# Editing a nanobody against PemK

The starting design is a 118-residue nanobody (VHH) modelled against the growth inhibitor PemK.

Target sequence: MRGDIHRLRAPQGARGHEQSGARFAVILQSDQLMLSTLLVAPTSRSAQPQSFRPTISIGGESTQVLVEQTTAIAPERLGILVGHVSRDELDCIDDALRLALELD

Starting nanobody: QVQLVESGGGLVQAGGSLRLSCAASRSISINTIMGWYRQAPGKQRELVADILKPGIIDYADSVKGRFTIARDNAKNTAYLQMNSLKPEDTAVYYCNALDVADPDNELWGQGTQVTVSS

The two are predicted to dock like this:
Amino acid sequence: MRGDIHRLRAPQGARGHEQSGARFAVILQSDQLMLSTLLVAPTSRSAQPQSFRPTISIGGESTQVLVEQTTAIAPERLGILVGHVSRDELDCIDDALRLALELD
Amino acid sequence: QVQLVESGGGLVQAGGSLRLSCAASRSISINTIMGWYRQAPGKQRELVADILKPGIIDYADSVKGRFTIARDNAKNTAYLQMNSLKPEDTAVYYCNALDVADPDNELWGQGTQVTVSS
């Protein structure tokens, strides 16, 4: 669950152009939390590299995890599973979250 | 450029079946999600079904149990078997392909009309 990479479905009632926003997201929420929403960070290949945007591989190609855009979504927004981050990638995401949130 | 060509649409009575095909003009990577969306007049385009590989499939709730998506990688083709069709399934059906390694290059077919008469 945490570290899974999913295609995002459009939000319920969303317009068509909203469906073409972020294509994928990484699940960041702790597997020990049983909530009605799910914390995810979107990915983007076009985003500028930043120290708080770790690089991961999806389908053998690099992309950025936009941890500063972490958001809560309804679980119904989770589309098809496309991958899972490595342990090293997850460690980088955790470091980026600490930086973005000023959590030493 | 890879092109997607849909076929198999048409007019069918409620309760009937249709099988849609989507053929890619060139080989498609194993990391490509193939799928179907539909758009009825005045409505937003909505997901019908996506497939990455057998067992990794996503269906809209409105079609679960009635529609089946399948993929033949040797033919670069996705199929949508539509059973127990209802008038509310009437829409233009679009094939979609998204390579997870190149998500900015999402591909769409031209669409095929499905009309379900009562």

Numbering is sequential along each chain, with no antibody scheme. All structures and binding changes here are computational predictions, not observations.

The nanobody's CDR3 lies across target Phe24 and reaches target Arg23 and Arg45, while CDR1 and CDR2 rest against target Ile80. Binder Asp50, Asp58 and Glu106 form salt bridges with target arginines. Each round edits the incumbent, the best design so far, and is compared with it. Edited residues always belong to the binder.

## Round 1: Asp102→Gln

Asp102 in CDR3 only grazes target Arg45. What does removing its charge do?

Result: Predicted affinity is essentially unchanged, and the incumbent stays. Glutamine is equally peripheral, suggesting that this charge contributes little.

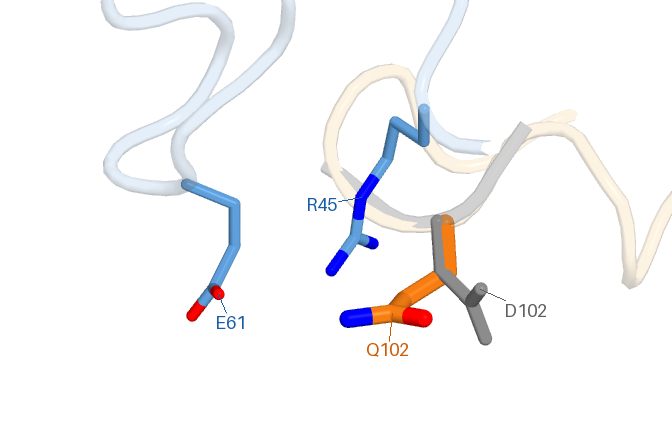
Asp102→Gln near target Arg45 and Glu61, with the old side chain gray, the new one orange and target residues blue. Dashes in these pictures mark polar contacts in a single prediction; a bond that most other predictions lack is treated as absent in the text.

## Round 2: Ile56→Ser

Ile56 in CDR2 leans against target Ile80. How does a small polar residue compare?

Result: The edit is expected to help, and Ser56 is carried forward. Serine keeps the Ile80 contact and hydrogen-bonds to the backbone of target Leu81, while binder Leu52 now meets target Val82. A short hydroxyl side chain probably suits this exposed backbone.

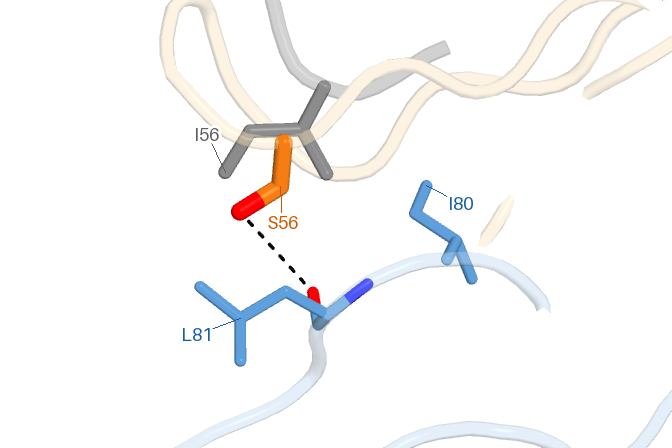
Ile56→Ser beside target Ile80 and Leu81.

## Round 3: Tyr59→His

Tyr59 in CDR2 hydrogen-bonds through its backbone to target Arg9. Does a smaller ring matter?

Result: Predicted binding holds level, so tyrosine stays. Histidine only brushes Arg9, implying that the hydrogen bond is dispensable.

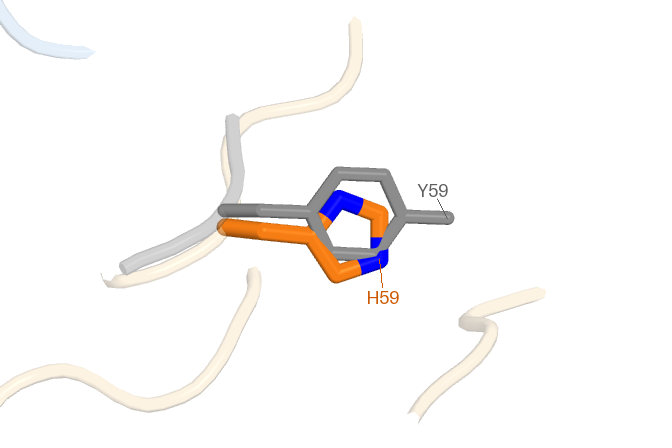
Tyr59→His, with no target residue close enough to draw.

## Round 4: Asp58→Thr

Asp58 in CDR2 forms a salt bridge with target Arg9 and touches target Gly79 and Ile80. Can threonine stand in?

Result: This is predicted to weaken binding and is dropped. Threonine loses the salt bridge and scarcely reaches Gly79 or Ile80, apparently giving up charge pairing without supplying packing in return.

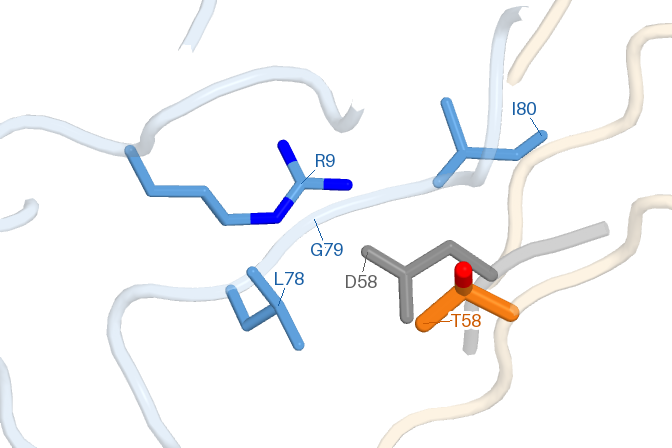
Asp58→Thr with target Arg9, Gly79 and Ile80.

## Round 5: Ser56→Tyr + Ile57→Gln + Asp104→Glu

Ser56 contacts target Ile80 and Leu81, Ile57 skims Ile80, and Asp104 in CDR3 has no lasting partner. What follows from changing all three?

Result: Predicted affinity decreases, and the incumbent stands. Tyrosine touches Leu81 but loses the hydrogen bond and the Ile80 contact. The other two positions remain marginal, making tyrosine the likeliest cause, though it is not tested alone.

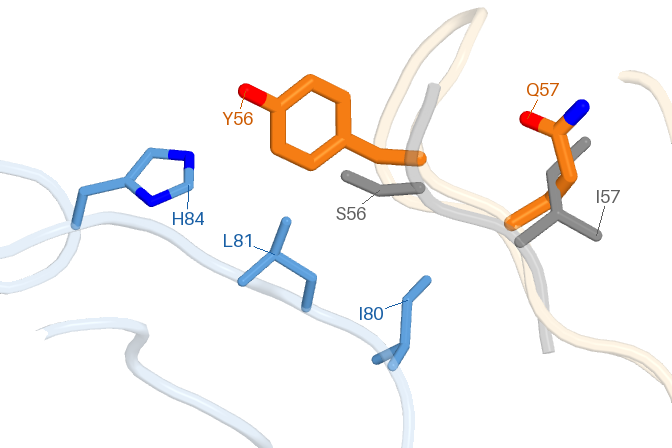
Ser56→Tyr + Ile57→Gln near target Ile80, Leu81 and His84.

## Round 6: Ser56→Arg + Tyr59→Leu

Ser56 bonds to the backbone of target Leu81, and Tyr59 to target Arg9. How do arginine and leucine fare?

Result: The pair is expected to hurt and is discarded. Arg56 keeps the Leu81 bond, but Leu59 loses the bond to Arg9. Binder Leu52 also parts from target Val82, and binder Asp58 from target Ile80, so bulk at 56 may unsettle CDR2.

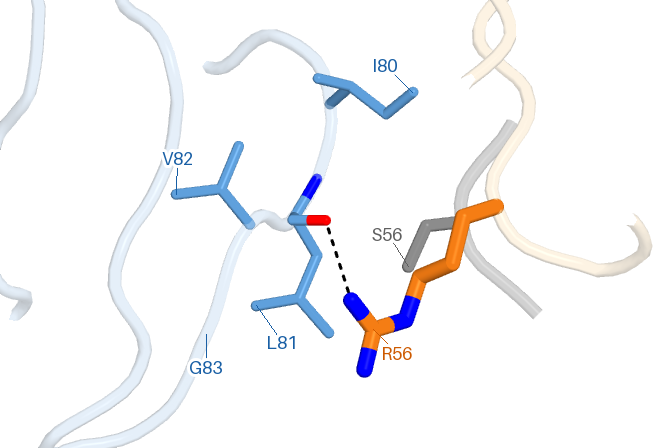
Ser56→Arg beside target Ile80, Leu81 and Val82.

## Round 7: Asn96→Asp + Val100→Ile + Asp102→Ala

In CDR3, Val100 sits against target Phe24, Ile58 and Val82, while Asn96 and Asp102 lightly touch target Arg7 and Arg45, respectively. What do these edits bring?

Result: No clear change in affinity is predicted, and none is kept. Ile100 retains the hydrophobic contacts and adds target Gly59, while Asp96 and Ala102 remain marginal. An acid merely near an arginine need not form a salt bridge.

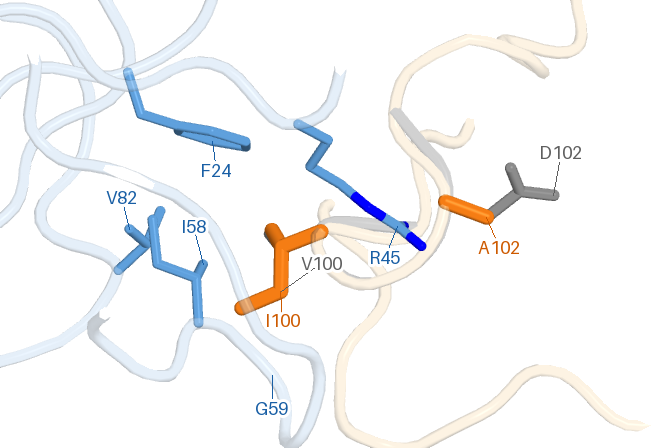
Val100→Ile + Asp102→Ala with target Phe24, Arg45, Ile58 and Val82.

## Round 8: Asp50→Phe + Ala101→Leu

Asp50 in CDR2 pairs with target Arg7 and touches Ile80. Ala101 in CDR3 bonds through its backbone to target Arg45 and meets Gly59 and Glu61. Do larger hydrophobic residues suit these sites?

Result: Predicted affinity decreases sharply, so both are dropped. Leu101 keeps its backbone bond, whereas Phe50 makes only faint contact with Arg7 and Ile80. The lost salt bridge is a plausible cause, although leucine may contribute.

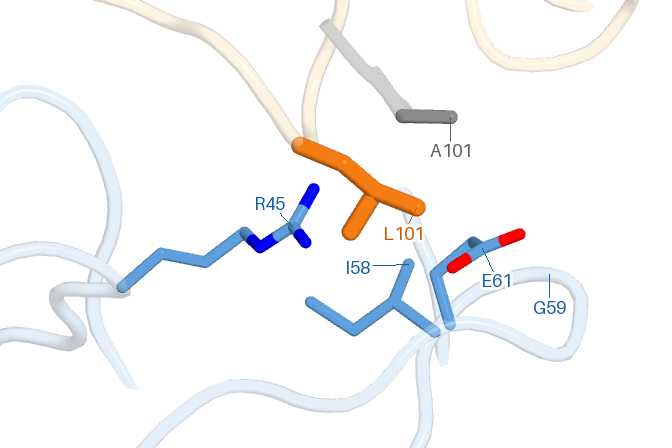
Ala101→Leu with target Arg45, Ile58, Gly59 and Glu61.

## Round 9: Ile51→Leu + Pro103→Glu

Ile51 in CDR2 hardly reaches target Ile80, and Pro103 in CDR3 rests on target Phe24 and Arg45. What do leucine and glutamate do?

Result: They are predicted to strengthen binding, and both enter the incumbent. Leu51 remains peripheral. Glu103 keeps proline's contacts, bonds through its backbone to target Arg23, and hydrogen-bonds to the backbone of Arg45. A flexible acid plausibly suits these basic surroundings, though the edits are not separated.

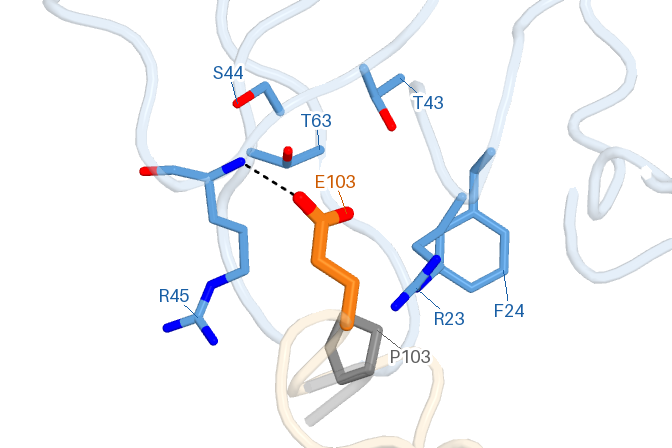
Pro103→Glu with target Arg23, Phe24 and Arg45.

## Round 10: Ile33→Leu + Asp58→Ile + Glu103→Pro

Ile33 in CDR1 touches target Arg7 and Ile80, Asp58 pairs with target Arg9, and Glu103 bonds to target Arg23 and Arg45. How does a less polar trio perform?

Result: It is expected to hurt badly and is set aside. Leu33 adds contacts with target Phe24 and Val82, but Ile58 loses the salt bridge and Pro103 retains only Phe24. The polar losses seem to outweigh the added packing.

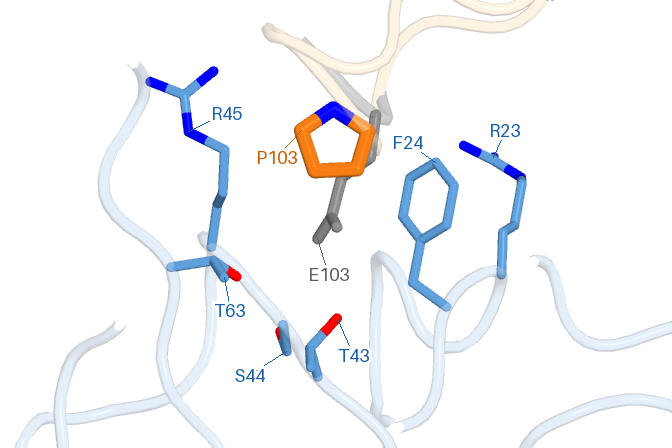
Glu103→Pro with target Arg23, Phe24 and Arg45.

## Round 11: Asp50→Glu + Tyr59→Asn

Asp50 pairs with target Arg7, while Tyr59 now only skims target Arg9. What happens with a longer acid and a small amide?

Result: Binding is predicted to weaken, leaving the incumbent in place. Glu50 bridges both arginines and bonds to the backbone of target Ile80. Asn59 has no stable contact, and binder Ile33 and Gln44 lose contacts with target Arg7 and Gly13, respectively. The longer acid may displace its neighbours, but the contacts offer no clear explanation.

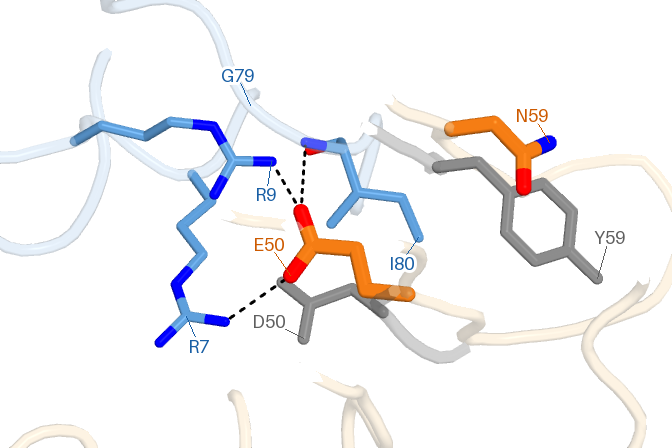
Asp50→Glu + Tyr59→Asn near target Arg7, Arg9 and Ile80.

## Round 12: Ile30→Thr

Ile30 in CDR1 has no persistent target contact. Does threonine make a difference?

Result: The edit is predicted to be neutral and is not kept. Threonine likewise stays clear of the target.

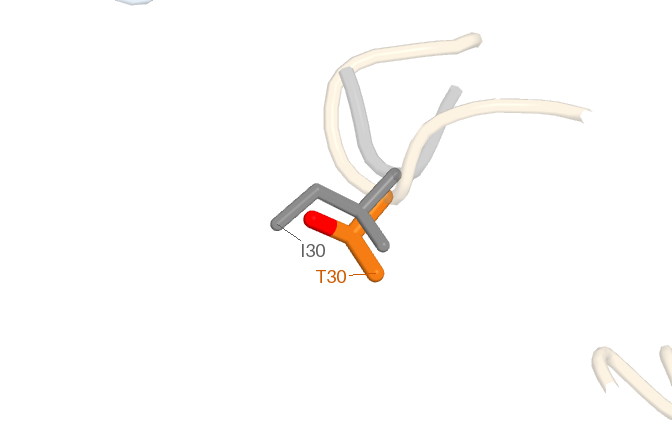
Ile30→Thr, with no target residue near enough to show.

## Round 13: Leu52→Phe + Ser56→Ile

Leu52 in CDR2 touches target Val82, and Ser56 bonds to target Leu81. What comes of enlarging both?

Result: Predicted affinity stays about level, so the incumbent remains. Phe52 reaches target Ile80 as well as Val82, while Ile56 loses the hydrogen bond. A gain and a loss may be cancelling.

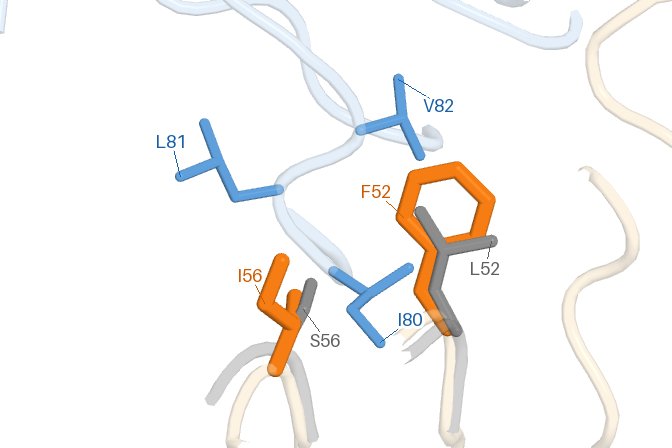
Leu52→Phe + Ser56→Ile with target Ile80, Leu81 and Val82.

## Round 14: Asp50→Tyr + Asp58→Arg + Asp102→Lys

In the incumbent, these aspartates pair with target Arg7, Arg9 and Arg45, respectively. What if all three are replaced?

Result: Predicted affinity decreases steeply, and the variant is dropped. It cannot be placed reliably on the target, so its contacts are unknown. Removing three acids and adding two positive charges probably repels this arginine-rich surface.

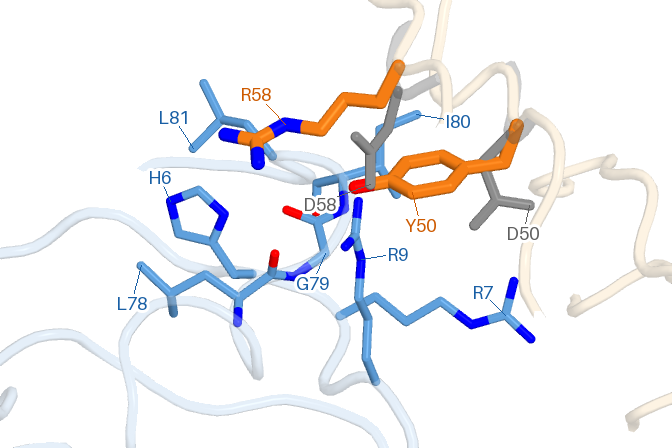
Asp50→Tyr + Asp58→Arg, laid onto the earlier design's pose, near target Arg7, Arg9 and Ile80.

## Round 15: Leu52→Phe + Gly55→Thr + Asp58→Leu

In CDR2, Leu52 meets target Val82, Gly55 has no regular partner, and Asp58 contacts target Arg9 and Ile80. How does this combination fare?

Result: Predicted affinity increases, and all three edits are carried forward. Phe52 keeps the Val82 contact, Thr55 stays off the target, and Leu58 gives up the salt bridge to lie against target Gly79 and Ile80. Leucine may fit where the β-branched threonine and isoleucine do not, but no single edit can be credited.

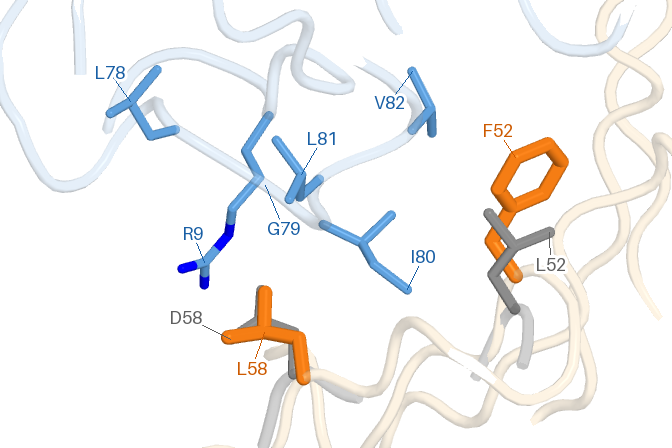
Asp58→Leu + Leu52→Phe with target Arg9, Gly79, Ile80 and Val82.

## Round 16: Lys53→Arg + Ala101→Arg

Lys53 in CDR2 grazes target Gly59, while Ala101 bonds to target Arg45 and touches Glu61. What do two arginines do?

Result: They are expected to hurt, and neither is kept. Arg53 stays marginal. Arg101 keeps the backbone bond and touches Gly59 and Glu61 without forming a salt bridge, while binder Asn31 loses its bond to Gly59. Bulk or positive charge near Arg45 may be responsible.

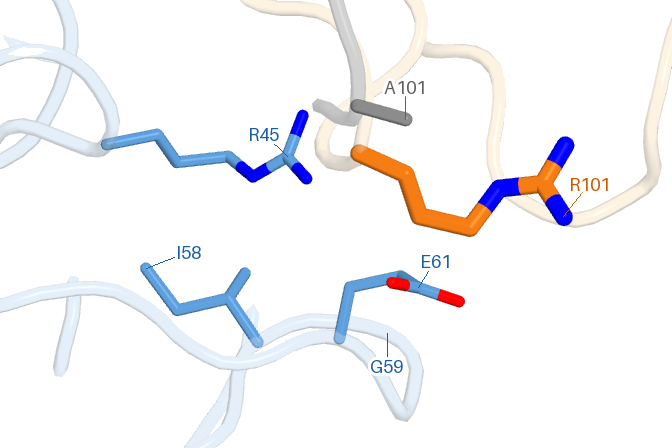
Ala101→Arg with target Arg45, Gly59 and Glu61.

## Round 17: Glu106→Phe

Glu106 in CDR3 forms salt bridges with target Arg7 and Arg23. Can an aromatic ring take its place?

Result: The edit is predicted to weaken binding greatly and is dropped. Phenylalanine rests against target Gln19 and Arg23, which apparently cannot make up for the lost charge pairing.

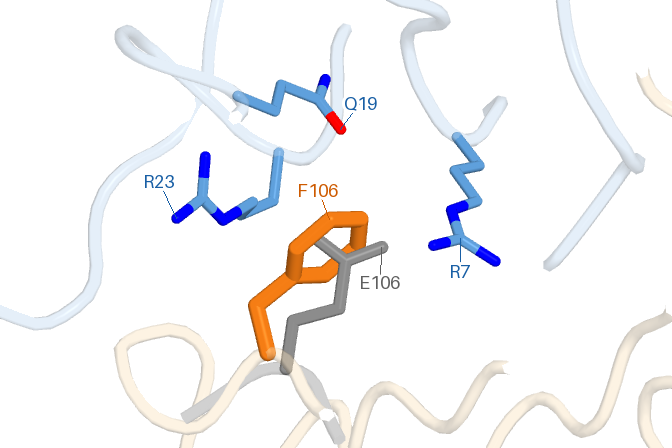
Glu106→Phe with target Arg7, Gln19 and Arg23.

## The final design

The overall best comes from round 15 and carries Ile51→Leu + Leu52→Phe + Gly55→Thr + Ile56→Ser + Asp58→Leu + Pro103→Glu. Its predicted binding is far stronger than the starting design's, and its interface is modelled with confidence.

Final nanobody: QVQLVESGGGLVQAGGSLRLSCAASRSISINTIMGWYRQAPGKQRELVADLFKPTSILYADSVKGRFTIARDNAKNTAYLQMNSLKPEDTAVYYCNALDVADEDNELWGQGTQVTVSS

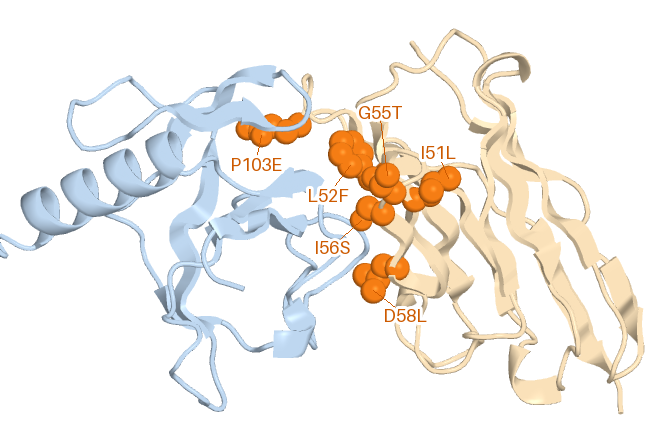
The final complex, with the target pale blue, the binder pale orange and side chains that differ from the start as orange spheres.

## What PemK wants from a binder

The predictions favor acids facing the target's arginines. Binder Glu106, pairing with target Arg7 and Arg23, has the clearest support. Asp50 at target Arg7 and Glu103 at target Arg23 and Arg45 also appear valuable, though their edits always come with others.

They also favor hydrophobic side chains at binder 33, 52, 58, 98 and 100, covering target Phe24, Ile58, Ile80 and Val82. At binder 58, leucine in the final CDR2 can replace the salt bridge to target Arg9. Small residues are preferred at 56, where serine bonds to the backbone of target Leu81, and at 101, where alanine sits beside target Arg45.

The predictions argue against aromatic replacements for the acids at binder 50 and 106, bulky residues at 56 or 101, threonine at 58, and added positive charge facing the target's arginines.